# Substitutions in a minibinder against a plant leucine-rich repeat protein

The target is a leucine-rich repeat-containing N-terminal plant-type domain-containing protein from Mesangiospermae.

Target sequence: MTCRYIGPNNFSGTLPPELGNLVKLKTLYMDSCGLGGEIPSTFAKLTNMVNLWASDNPFSGKIPDFIGNWTQLTDLRFQGNSFEGPIPTSFSQLTSLSIL

Starting binder sequence: DEDFTDDERDIAVLAFLVRLRDGNERLLSFAAKLGEESGDPEAREFARIVRRAREYVKSGEAVDDILDRLSDREQQIIARFWQRFLPEEARAAQ

Every structure and binding outcome described here is a computational prediction rather than a measurement.

## Trial 1: A15M

What does A15M do to the starting design? The variant is expected to be a stronger binder and becomes the current lead. In helix 1, alanine makes no lasting contact, whereas methionine reaches the target's I6, P16 and L19, probably filling a hydrophobic gap. The binder's W82 also gains a hydrogen bond to the backbone of target Y5, and its L86 meets target Y5 and G7.

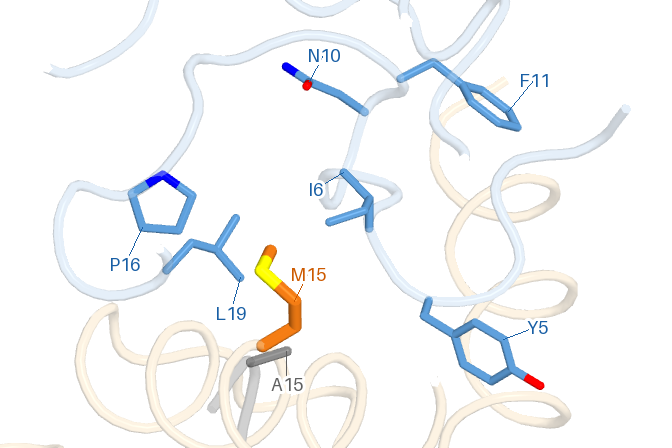
A15M near target I6, P16 and L19, with the old side chain gray, the new one orange and target residues blue. Throughout, dashed lines are the polar contacts of just the one model drawn; the discussion ignores those that don't recur across predictions.

## Trial 2: E2W and A12M

How do E2W and A12M compare with the current lead? Predicted binding is about the same, and neither is kept. Loop position 2 stays off the target, while methionine in helix 1 touches target Y5 as alanine does. The binder's W82 loses its packing against that tyrosine, and its Q83 loses a hydrogen bond to it.

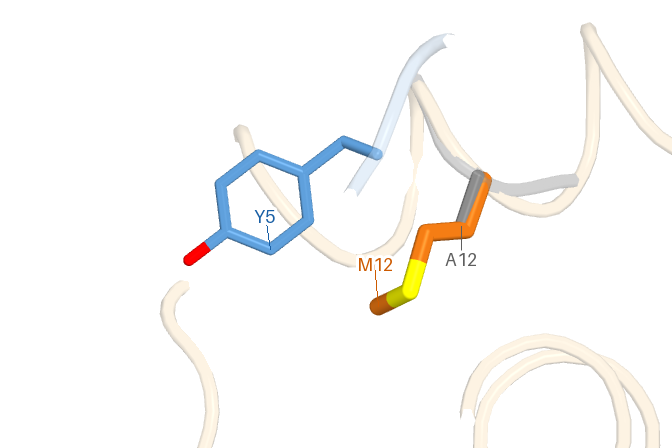
A12M beside target Y5.

## Trial 3: D10E

What follows from lengthening a helix 1 acid with D10E? The variant is an equally good predicted binder, so the current lead stands. Either acid rests against target L22, suggesting that the extra carbon adds little. Binder V63 gains contact with target E18, while binder Q83 loses its hydrogen bond to target Y5.

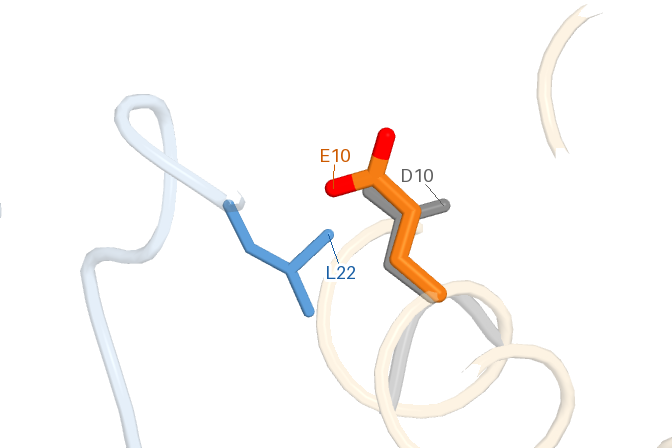
D10E beside target L22.

## Trial 4: L14M, R19Q, R21K and L67F

How do L14M, R19Q, R21K and L67F fare together? They give a better predicted binder, and all enter the current lead. In helix 1, M14 keeps leucine's contacts with target E18, L19 and L22, and K21 preserves the salt bridge to target E18. Binder Q19 trades arginine's hydrogen bonds to the backbone of target I6 and G7 for contact with target F11.

In helix 4, F67 reaches target L22, which leucine does not steadily do. The binder's W82 and L86 also meet target F11, and its V18 meets target E18. Fuller burial of hydrophobic surface may explain the gain, but no single substitution can be credited.

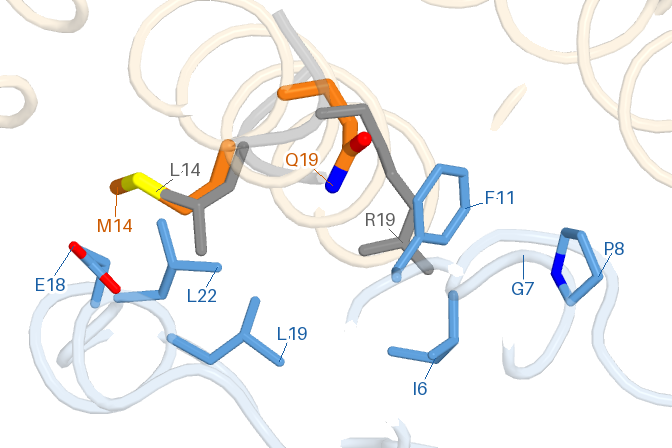
L14M and R19Q with target I6, G7, F11, E18, L19 and L22.

## Trial 5: F4E, D7H, E8R and R26K

What is the effect of F4E, D7H, E8R and R26K? The design is expected to be a much weaker binder and is dropped. The binder's loop residue 4 loses its contact with target Y5. In helix 1, H7 keeps aspartate's contact with target L25 and backbone hydrogen bond to target K26, but loses the bond to target T27.

Binder R8 adds a hydrogen bond to target Y5, while position 26 in helix 2 gives up a faint contact with target N10. The losses at binder positions 4 and 7 are plausible causes.

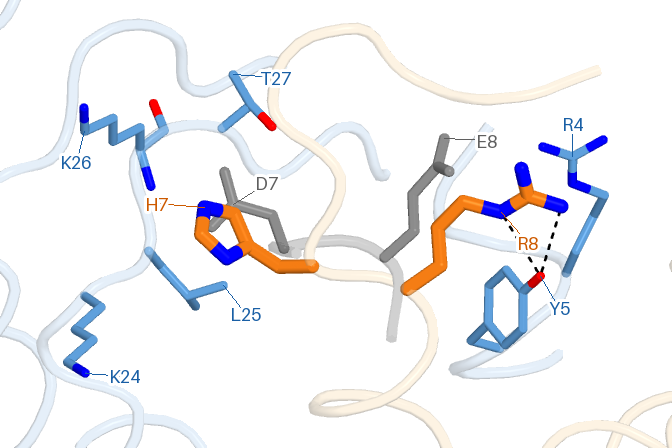
D7H and E8R near target Y5, L25, K26 and T27.

## Trial 6: M15L and Y56D

Where do M15L and Y56D leave the design? It is expected to bind about as well, and the current lead is unchanged. Leucine touches the same target I6, P16 and L19 as methionine, so either hydrophobic side chain seems to serve. Binder position 56, in helix 3, is clear of the interface in both forms.

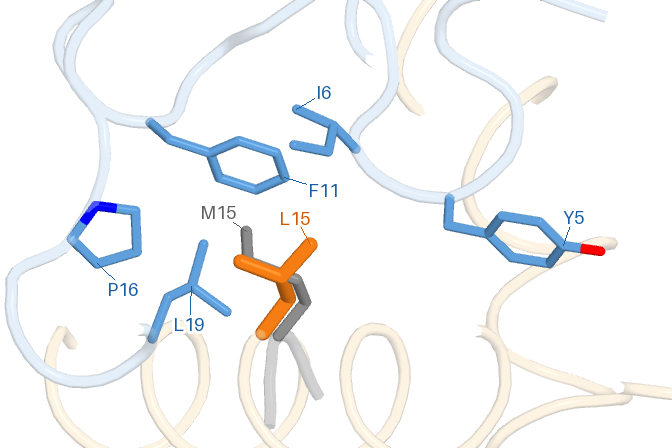
M15L near target I6, P16 and L19.

## Trial 7: Q19G and L86Y

What happens with Q19G and L86Y? The result is a far poorer predicted binder and is discarded. It cannot be placed reliably on the target, so its contacts are unknown. In the current lead, Q19 touches target F11, and L86 in helix 5 lies against target R4, Y5, G7 and F11. Glycine removes a side chain and may loosen helix 1, while tyrosine may be too bulky.

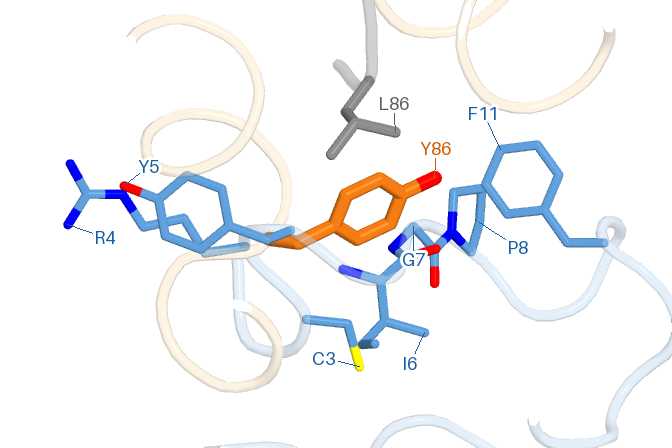
L86Y near target R4, Y5, G7 and F11, with the variant overlaid on the earlier design's pose.

## Trial 8: D10F

What does an aromatic ring bring in D10F? This variant is expected to be a much weaker binder, so aspartate stays. Both residues touch target L22, and the contacts leave the drop unexplained. Since glutamate is tolerated, the position may prefer an acid or a less bulky side chain.

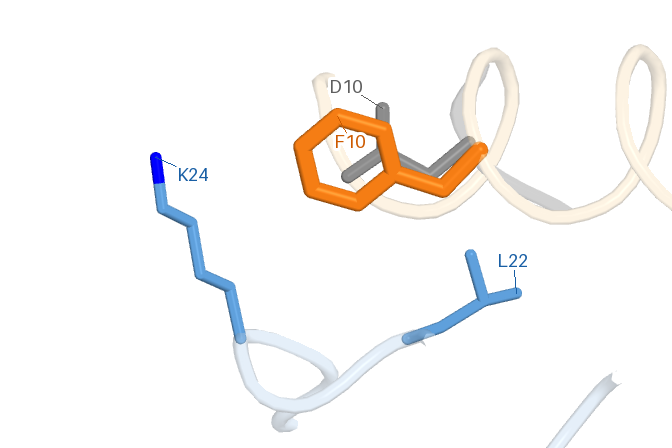
D10F near target L22 and K24.

## Trial 9: M15L and D64P

How does M15L fare alongside D64P? The pair makes a comparable predicted binder and is not adopted. Leucine again keeps methionine's contacts. In helix 4, proline still touches target N21 but lacks aspartate's hydrogen bond to it. Binder V63 gains contact with target E18, while the binder's I11 and L86 lose target Y5 and F11, respectively.

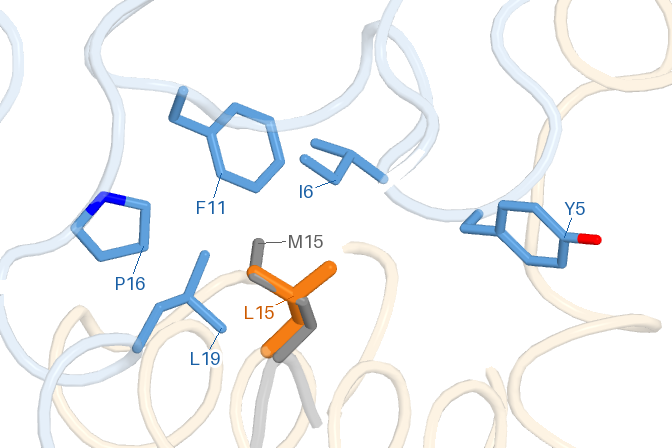
M15L with target I6, P16 and L19.

## Trial 10: I11M and W82L

What comes of I11M with W82L? A far poorer predicted binder results, and both are rejected. In helix 1, M11 keeps target L25 and L28 and adds target I6, L19 and L22, but leaves target Y5. In helix 5, leucine lacks tryptophan's ring NH and loses both the hydrogen bond to the target Y5 backbone and the contact with target F11.

Binder Q83 and L86 also part from target Y5, and L86 from target F11. Helix 5 probably loses its hold, though either substitution could be responsible.

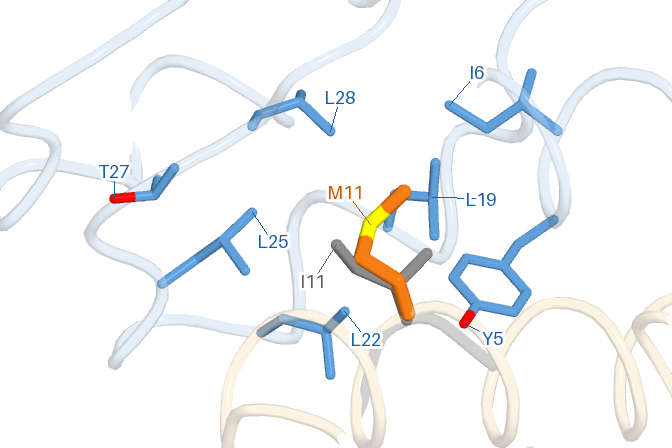
I11M among target Y5, I6, L19, L22, L25 and L28.

## Trial 11: D7Q, V18Q, L86Y and P87L

How does the design respond to D7Q, V18Q, L86Y and P87L? It is expected to be a much weaker binder and is set aside. No dependable bound arrangement emerges. The substitutions replace the aspartate that bonds to the target backbone, the valine against target P16 and E18, and helix 5's L86, along with its noncontacting neighbour P87. L86Y is shared with trial 7, making it a suspect, though it is never tested alone.

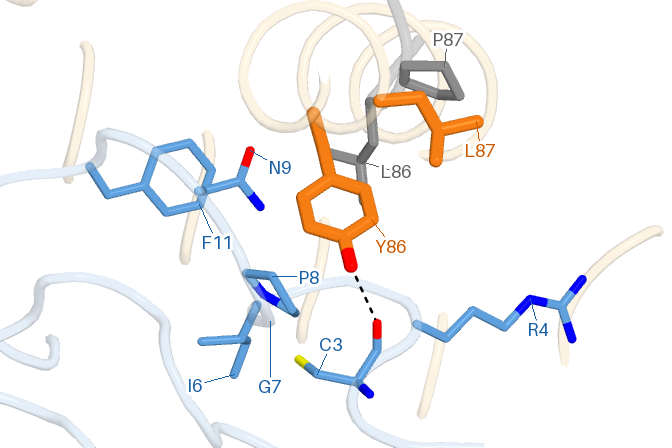
L86Y and P87L near target R4, G7, P8 and F11.

## Trial 12: F4Y, M14Y, L86G and P87I

What do F4Y, M14Y, L86G and P87I produce? The variant is a poorer predicted binder, and the current lead remains. Binder Y4 keeps contact with target Y5, and position 87 stays off the target. Binder Y14 loses target L19, while G86 gives up leucine's contacts and only grazes target P8.

The binder's F67 and Q83 lose target L22 and Y5, respectively. Lost hydrophobic packing probably outweighs new contacts from binder W82 to target I6 and G7, and from binder V63 to target E18.

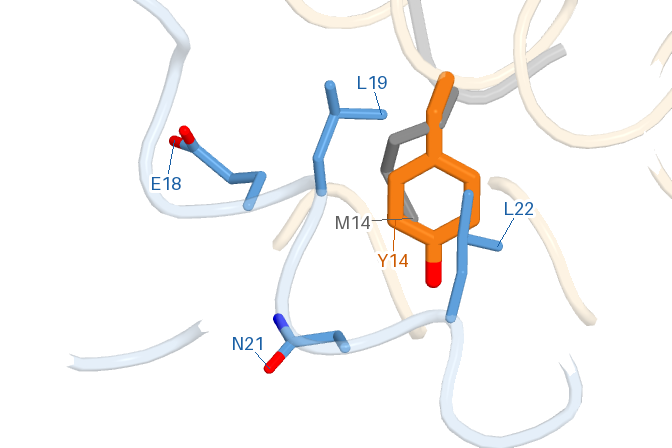
M14Y near target E18, L19 and L22.

## Trial 13: I77V

What does trimming a helix 5 side chain with I77V do? The variant is expected to be an equally strong binder and is not kept. Neither residue engages the target, which likely explains the indifference.

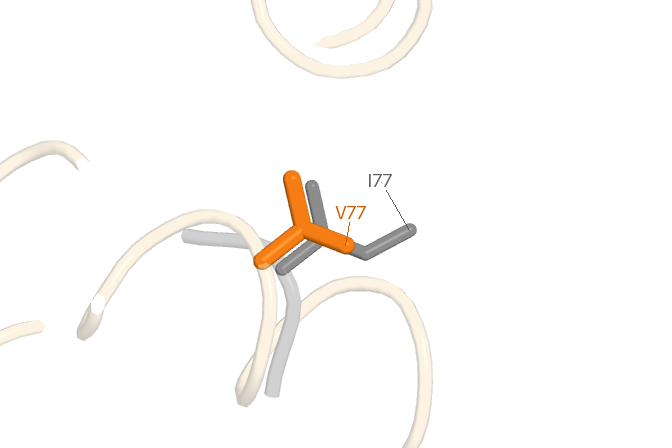
I77V, with no target residue close enough to draw.

## Trial 14: D7Y

How does D7Y perform on its own? It gives a far poorer predicted binder, so D7 is retained. Tyrosine lies against target L25 and T27 but loses aspartate's hydrogen bonds to the backbone of target K26 and T27. A new hydrogen bond from binder E8 to target Y5 does not compensate. A compact carboxylate seems to suit this backbone, consistent with the histidine and glutamine variants.

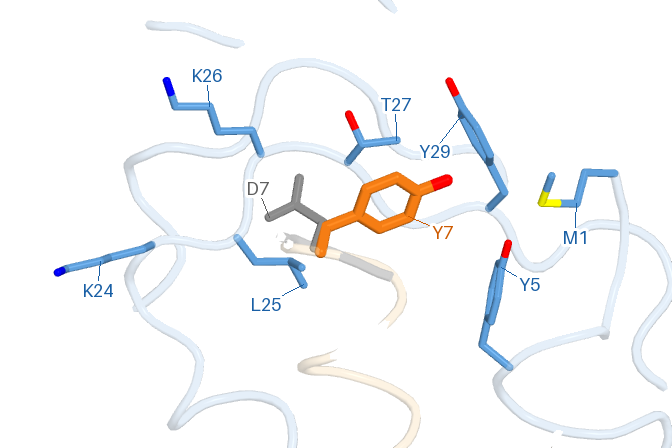
D7Y near target L25, K26 and T27.

## Trial 15: M14F, F67L, P87A and E89I

What is the outcome of M14F, F67L, P87A and E89I? The combination is expected to be a much weaker binder and is not carried forward. Binder F14 adds target P16, but L67 only brushes target L22. In helix 5, A87 stays off the target, and I89 exchanges a hydrogen bond to target N10 and contact with target F11 for contact with target P8.

The binder's D10, M15 and V18 lose target L22, L19 and E18, respectively. The ring at position 14 may displace these neighbours, although its effect is not isolated.

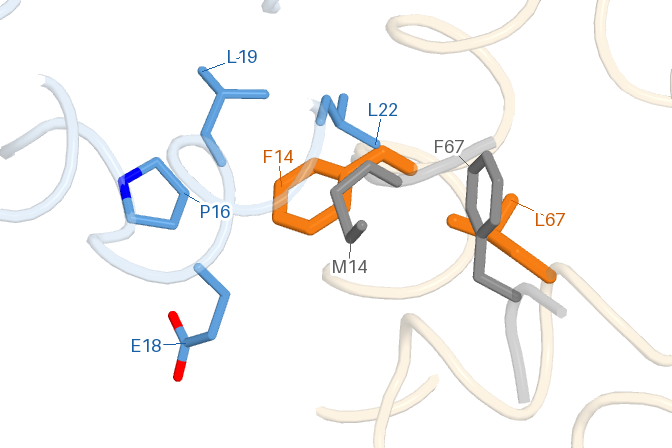
M14F and F67L near target P16, E18, L19 and L22.

## Trial 16: E2P and D64P

What do the prolines of E2P and D64P do? The design is a better predicted binder and becomes the current lead. Loop position 2 remains off the target. Binder P64 touches target N21 without aspartate's hydrogen bond, and binder V63 gains target E18. These contacts hardly explain the gain; proline's rigidity may help. D64P brings no gain when paired with M15L, so it cannot be credited alone.

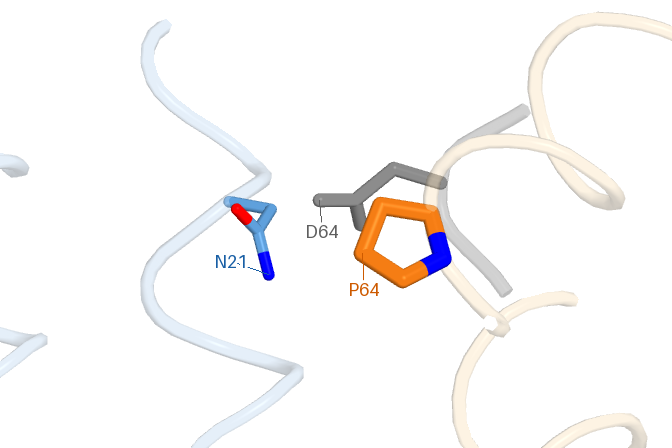
D64P beside target N21.

## The final design

The best design comes from trial 16 and carries E2P, L14M, A15M, R19Q, R21K, D64P and L67F. It is expected to be a much stronger binder than the start, and its interface is confidently predicted.

Final binder sequence: DPDFTDDERDIAVMMFLVQLKDGNERLLSFAAKLGEESGDPEAREFARIVRRAREYVKSGEAVPDIFDRLSDREQQIIARFWQRFLPEEARAAQ

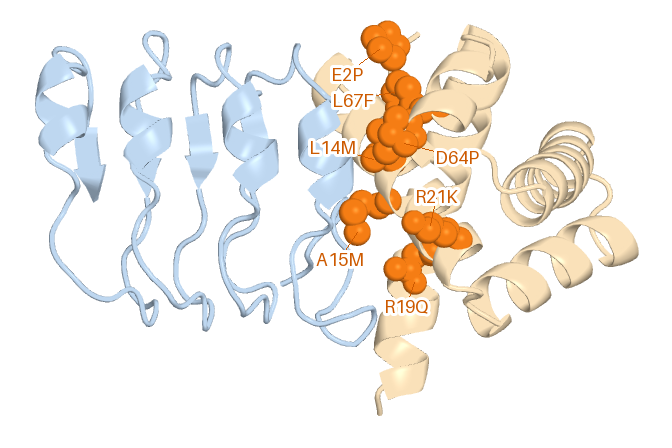
The final complex, with the target pale blue, the binder pale orange and side chains that differ from the start as orange spheres.

## What this target wants from a binder

The predictions favor a largely hydrophobic face on helix 1: I11 against target Y5, L25 and L28, M14 against target L19 and L22, and methionine or leucine at position 15 against target I6, P16 and L19. Binder V18 and F67 extend this face to target P16 and L22. On helix 5, they favor W82 bonded to the target Y5 backbone, with W82 and L86 joining binder Q19 against target F11.

Among polar residues, they favor aspartate at binder position 7 for the backbone of target K26 and T27, an acid at position 10, and a positive side chain at position 21 for target E18.

They disfavor aromatic residues at binder positions 7 and 10. Rings at position 14, leucine at 82, and tyrosine or glycine at 86 also look best avoided, though that evidence comes only from combined substitutions.